Redesigning a helical minibinder against the lipoprotein LppJ: residue-level notes on the interface

The target is LppJ, a lipoprotein from Mycobacterium asiaticum; the sequence used here may be one domain of it.

Target sequence: MGAIFVSVDRLHATPADALSRADNVSDEQSRAQAVGAAGRVVDVAGLRPTTAGYLLMSCGGHEDPPYQGAIHLTFALPTEQRADTYFQTVAAALRSDGWIEGLPPGGHAYGSTLSKDGVTVILYRHDDNPGLGVLRLYGECRNTNDHRNDATGWVDVTSQVGLGR

The site combines strands and loops. Its strand residues include T51, A52, G53, L55, L56, M57, S58, H72, I122, Y124, R136 and Y138, and its loops contribute H62, E63, L103 to H108, H126 to D128, A151 to W154 and D156. It is therefore a mixed surface: greasy around L55, M57, I122 and W154, basic at R136, acidic at E63, D127 and D128, and rich in histidine.

The binder is a minibinder of 85 residues.

Starting sequence: QRYEGYPGLEMLPDYIVEIIVDEVEKVIDDLTEKKFEEAVGEVREKLKESNSHYFKDNNPFVEEVLREAVRDAIEYIEEKRREAQ

Both the structures and the outcomes below are computed, not measured: a structure prediction model scores each interface, and that score decides whether a substitution is called helpful or harmful.

In the starting model, the binder's helix 4 supplies much of the contact. Its F61 packs on target A52, G53, W154 and D156; its E68 hydrogen-bonds to H72 and Y124 and forms a salt bridge with R136; its R71 pairs with D128. The binder's loop residues H53, Y54 and K56 reach E63, S58 and A151, while P7 and M11 in helix 1 cover P105, H108, I122, Y124 and Y138.

The first mutant carries K56F, in the loop before helix 4. It is predicted to be a weaker binder than the starting design, which is kept. The K56 side chain hydrogen-bonds to the backbone of target A151, whereas F56 settles on nothing steadily. E64 of the binder gains packing on H126, without making up the difference. The likely reason is that a phenyl ring cannot replace the lost polar contact.

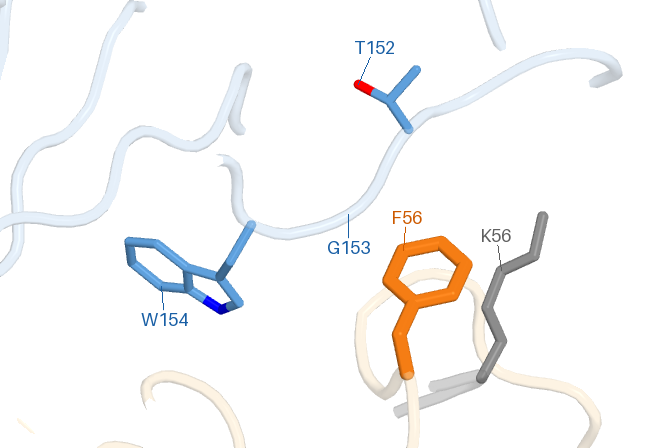
Close-up of K56F, with the old side chain gray, the new one orange and target residues T152, G153 and W154 blue. Throughout, dashed lines are the polar contacts of just the one model drawn; the description keeps to bonds found in a majority of the models.

H53E changes another residue of that loop, and the calculation rates it neutral, so it is not carried forward. H53 hydrogen-bonds to target E63 through both backbone and side chain, and packs on E63 and A151. E53 keeps the packing but loses both hydrogen bonds, and the neighboring S52 loses its own bond to E63. An acid facing an acid would be expected to cost something; the contacts do not show what offsets it.

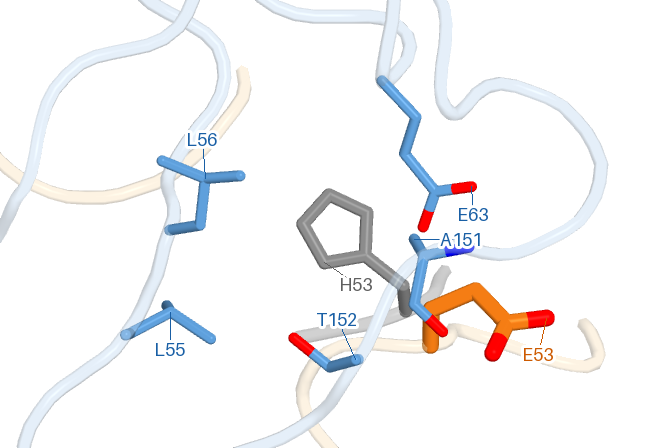
Close-up of H53E, with target residues L55, L56, E63, A151 and T152.

The next mutant joins V65D + E68T, both in helix 4, and is strongly disfavored by the calculation; the starting design stays. Before the change, V65 packs on target H72 and W154, and E68 engages H72, Y124 and R136. Afterwards the model gives no reliable placement for either new residue. Placing a charge where valine meets tryptophan and removing the charge that pairs with R136 are both plausible causes, but this mutant cannot separate them.

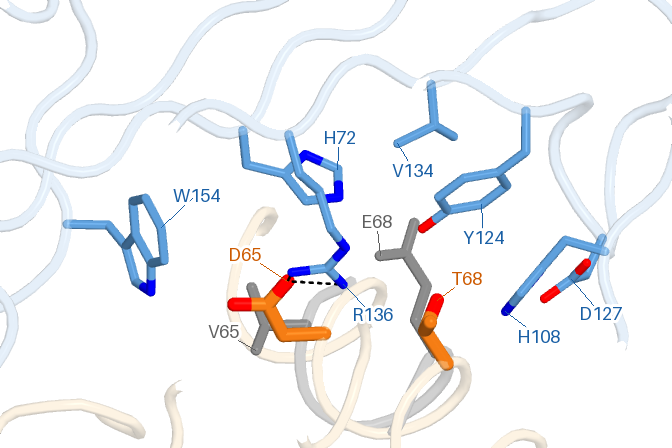
Close-up of V65D and E68T, with target residues H72, H108, Y124, D127, V134, R136 and W154.

E68Y tests position 68 alone. This mutant is less likely to bind, by the model, and is set aside. Y68 packs on target H108, Y124 and R136, so it is far from idle, but the hydrogen bonds to H72 and Y124 and the salt bridge with R136 are gone. The inference is that ring contacts do not repay the loss of a negative charge beside an arginine.

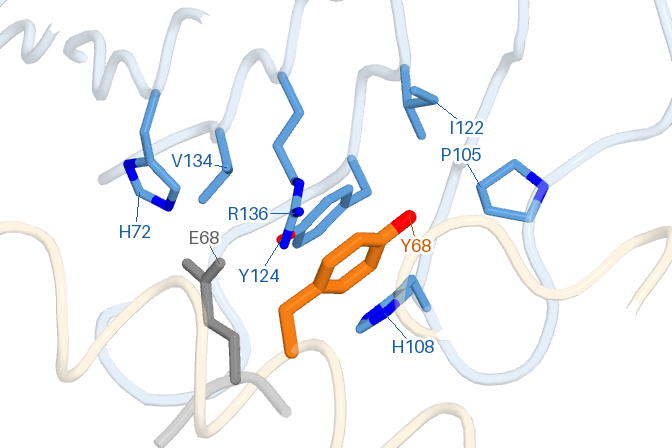
Close-up of E68Y, with target residues H72, P105, H108, I122, Y124, V134 and R136.

Y6K lies in the binder's N-terminal loop. Its predicted effect is neutral, and the starting design remains the reference. Y6 only grazes target G106, and K6 holds no steady contact, so there is probably little to lose. Elsewhere, D14 gains a backbone hydrogen bond with G61 and Y15 packs on E63, while H53 loses its backbone bond to E63 and D72 its packing on H108.

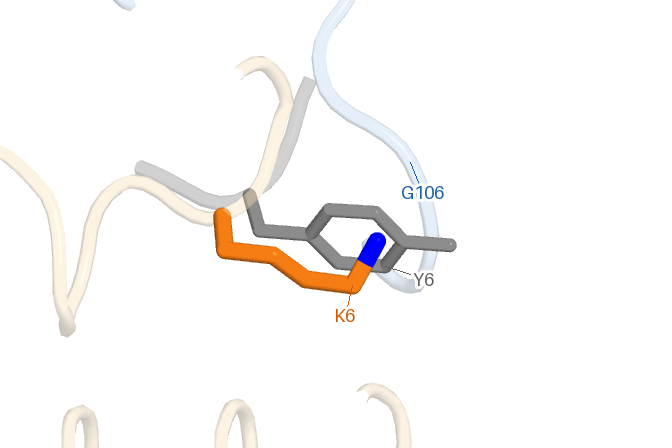
Close-up of Y6K, with target residue G106.

G5K, one residue earlier, is also about neutral in the model and is not kept. G5 meets target G106 through a hydrogen bond between the two backbones, and K5 makes the same bond. Since the contact does not involve the side chain, a tolerant position is a reasonable reading.

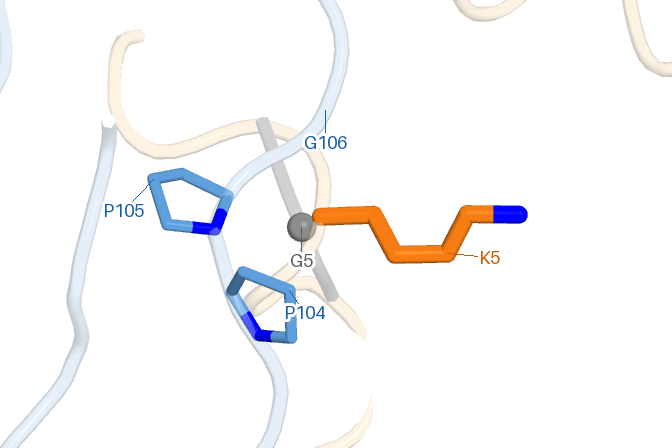
Close-up of G5K, with target residues P104, P105 and G106.

The mutant P13H + F61Q pairs a loop substitution with one in helix 4. It is predicted to be strongly deleterious, and the starting design stands. P13 lightly touches target G60 and G61, while F61 packs on A52, G53, W154 and D156; neither replacement is placed reliably. Glutamine lacks the aromatic face that phenylalanine offers W154, but the histidine at 13 could equally be to blame.

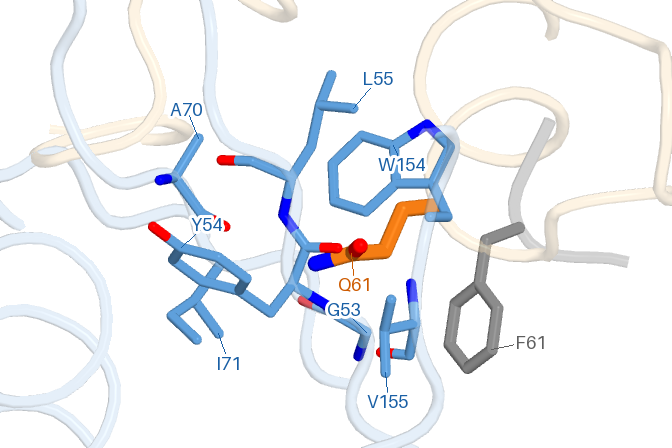
Close-up of F61Q, the variant laid onto the earlier design's pose, with target residues G53, Y54, L55, A70, I71, W154 and V155.

K56F + E68V brings back the phenylalanine at 56 alongside a new residue at 68. The pair is expected to be a weaker binder, and neither change is adopted. F56 now brushes target G153 and W154 but still lacks the bond to A151, and V68 barely reaches Y124. Valine has no charge for R136, which may add to the cost of K56F, though the pair does not show how much each contributes.

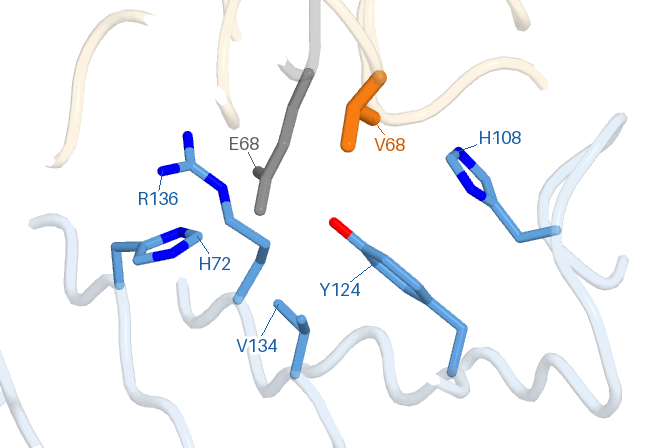
Close-up of E68V, with target residues H72, H108, Y124, V134 and R136.

D57N, at the end of the same loop, comes out as neutral and is not carried forward. D57 has no steady partner on the target, and N57 makes only light contact with G153 and W154. Small gains by D14, Y15 and E64 come with the loss of H53's backbone bond to E63, and the sum is no clear change.

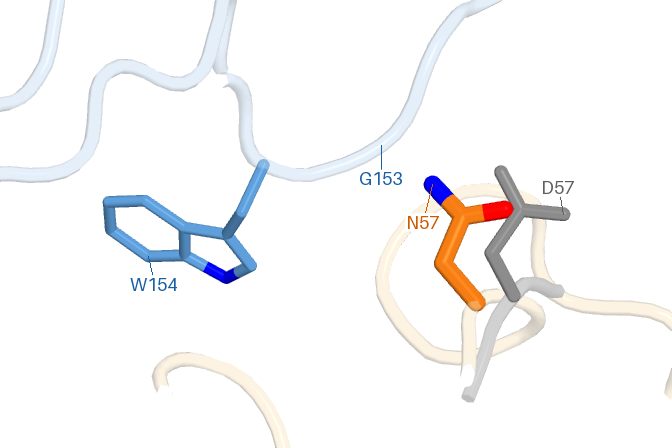
Close-up of D57N, with target residues G153 and W154.

P7I, in helix 1, is predicted to be beneficial and becomes the best design so far. P7 packs on target P105, H108, I122 and Y124; I7 packs on P105, T113 and I122. Binder E68 also gains packing on Y124, and R71 a salt bridge with D127. A flexible, greasy isoleucine probably suits the nonpolar surface of P105 and I122.

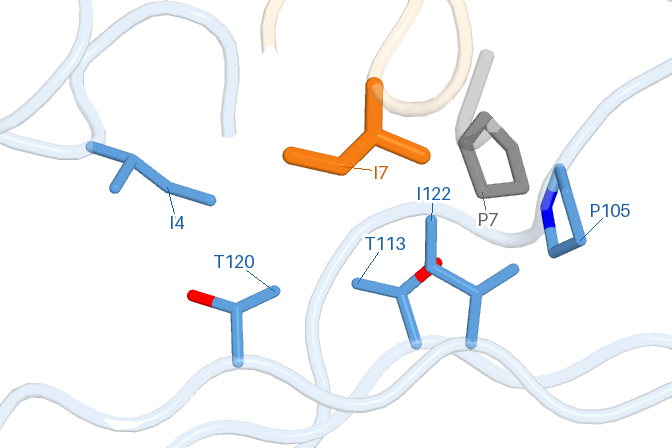
Close-up of P7I, the old binder laid onto the new pose, with target residues I4, P105, T113, T120 and I122.

S52N + E64N is built on that design, and is disfavored by the calculation; I7 is retained and these two are not. The listed contacts hardly move: position 52 still only grazes target E63, and N64, like E64, packs on H72 and hydrogen-bonds to H126. The loss of E64's negative charge near two histidines may matter, but the contacts do not explain the result.

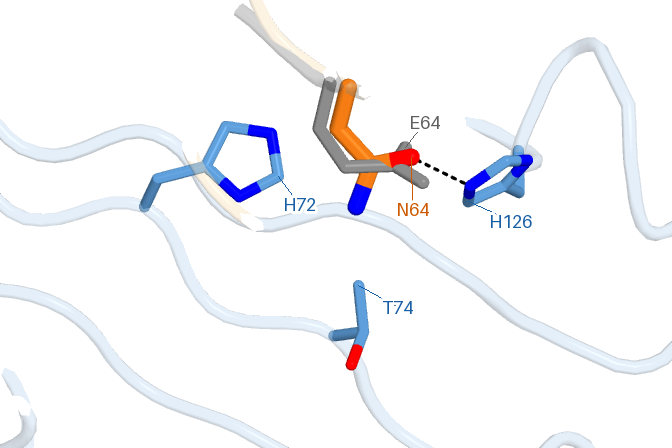
Close-up of E64N, with target residues H72, T74 and H126.

P13A returns to position 13, this time alone. The model finds it much less likely to bind, and the best design so far is unchanged. P13 packs on target M57, while A13 has no dependable placement. Alanine is smaller and lacks proline's rigid ring, so lost packing or a looser loop could be responsible.

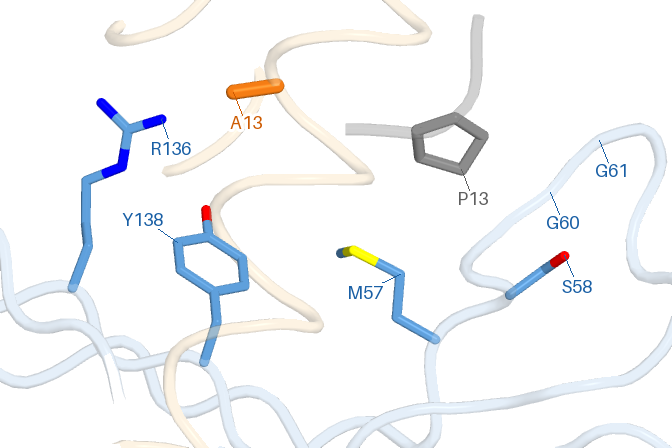
Close-up of P13A, the variant laid onto the earlier design's pose, with target residues M57, S58, G60, G61, R136 and Y138.

E4D + V62H couples the N-terminal loop with helix 4, and is predicted to be strongly deleterious, so neither enters the design. D4 barely touches target V8, and H62 packs on W154, where V62 only brushed it. The whole binder shifts, however, and R71 loses its salt bridge with D127. The local gain at W154 evidently does not compensate, and the harm cannot be assigned to one substitution.

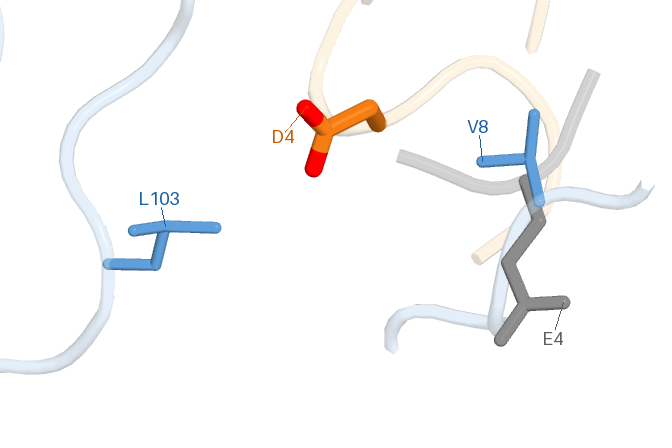
Close-up of E4D, the old binder laid onto the new pose, with target residues V8 and L103.

F61Y adds a single hydroxyl to the helix 4 aromatic. It is expected to be a weaker binder, and F61 stays. On paper Y61 does more: it keeps the packing on target A52, G53, W154 and D156, adds T51, and hydrogen-bonds to the A52 backbone, D156 and T158. R71 loses its bridge to D127. The contacts do not account for the drop; a cost for burying the polar hydroxyl is one possibility.

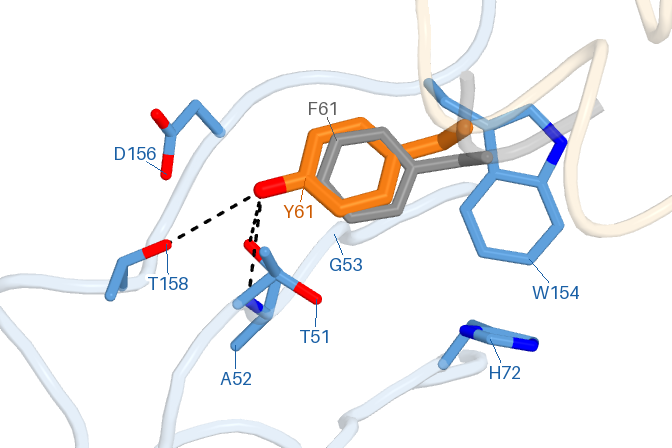
Close-up of F61Y, with target residues T51, A52, G53, H72, W154, D156 and T158.

E10I places a greasy residue in helix 1, and is less likely to bind, by the model; E10 is kept. E10 has no steady target contact, and I10 only skims V8, while E68 loses its packing on Y124. An exposed hydrophobic side chain with little to cover is a plausible liability.

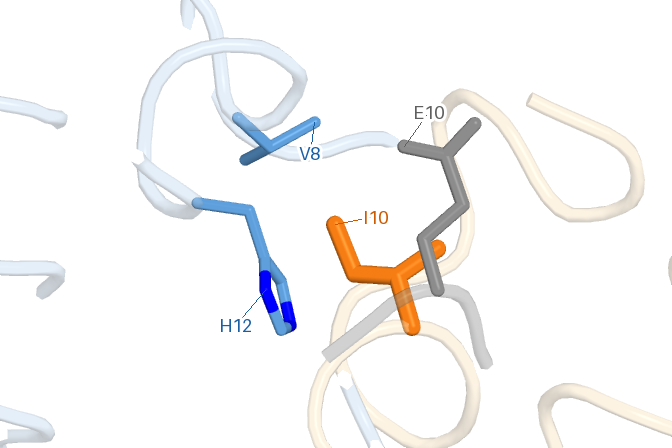
Close-up of E10I, the old binder laid onto the new pose, with target residues V8 and H12.

D72E lengthens an acid in helix 4 without changing its charge. The calculation favors it, and it joins I7 in the best design so far. D72 hydrogen-bonds to target H108 and pairs with R136; E72 keeps both and also packs on H108. The extra length probably allows that added contact. The bridge from R71 to D127 disappears, yet the overall prediction still improves.

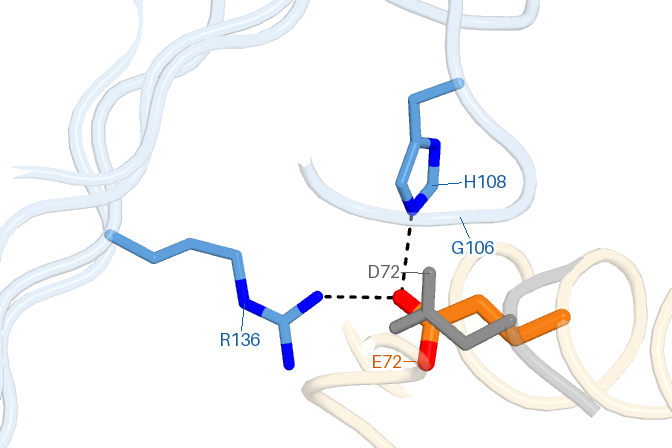
Close-up of D72E, with target residues G106, H108 and R136.

M11I + Y54M combines helix 1 with the loop before helix 4. The pair is predicted to be beneficial, and both are carried forward. I11 keeps M11's packing on target Y138 and adds M57. M54 keeps L55 and M57, gives up Y54's packing on S58 and E63 and its bond to the S58 backbone, and gains a backbone hydrogen bond to W154. Nearby, H53 now packs on L55 and bonds to the L56 backbone, though its own backbone bond to E63 is lost. Greasy side chains plausibly suit L55 and M57, but the credit cannot be divided.

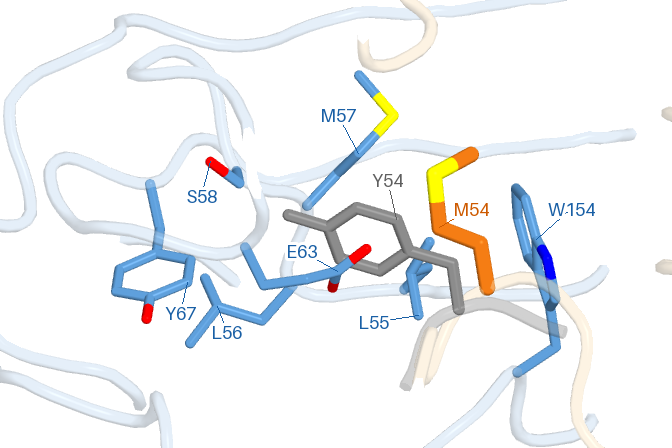
Close-up of Y54M, with target residues L55, L56, M57, S58, E63, Y67 and W154.

E4S, in the N-terminal loop, is predicted to be neutral, and E4 remains. E4 packs on target L103, whereas the shorter S4 barely reaches it, so this contact appears to carry little weight.

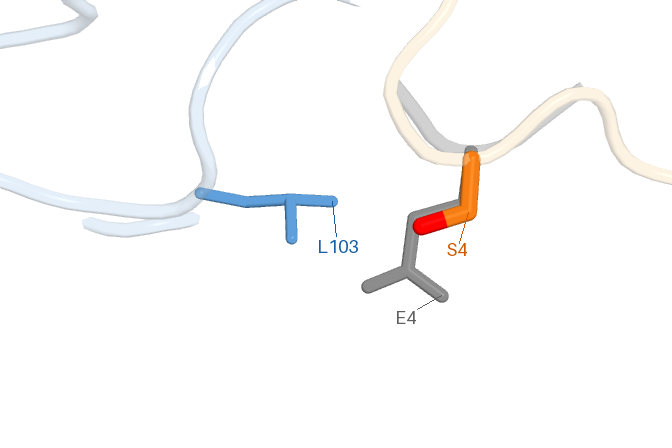
Close-up of E4S, with target residue L103.

The overall best design therefore carries P7I, D72E, M11I and Y54M, and is predicted to be a far stronger binder than the starting design.

Final sequence: QRYEGYIGLEILPDYIVEIIVDEVEKVIDDLTEKKFEEAVGEVREKLKESNSHMFKDNNPFVEEVLREAVREAIEYIEEKRREAQ

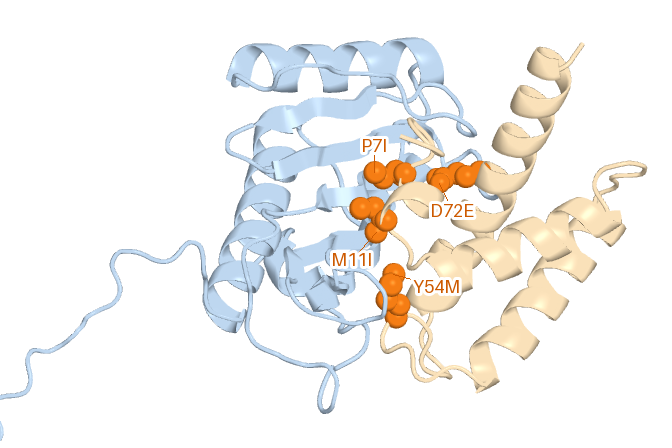
The whole final complex, with the target pale blue, the binder pale orange and the side chains that differ from the start shown as orange spheres.

Taken together, the predictions favor a binder that meets each part of this surface with matching chemistry. Facing target R136, H72, Y124 and H108, they favor acids: glutamate at 68, where tyrosine alone is worse and threonine or valine fare badly in combinations, and glutamate rather than aspartate at 72. Against A52, G53 and W154, they favor phenylalanine at 61 over tyrosine; glutamine there was tried only alongside P13H. Isoleucine at 7 suits P105 and I122, and the pair I11 and M54 suits L55, M57 and Y138, as a pair. At 56, lysine reaching the A151 backbone is preferred to phenylalanine, and proline at 13 looks important, since alanine alone is strongly disfavored. Positions 5, 6, 53 and 57 tolerate the single changes tried, as does 4 for serine. What to avoid is losing the acid opposite R136, disturbing P13, or adding grease where the target offers little to cover, as at position 10. New contacts alone are no guarantee, as F61Y shows.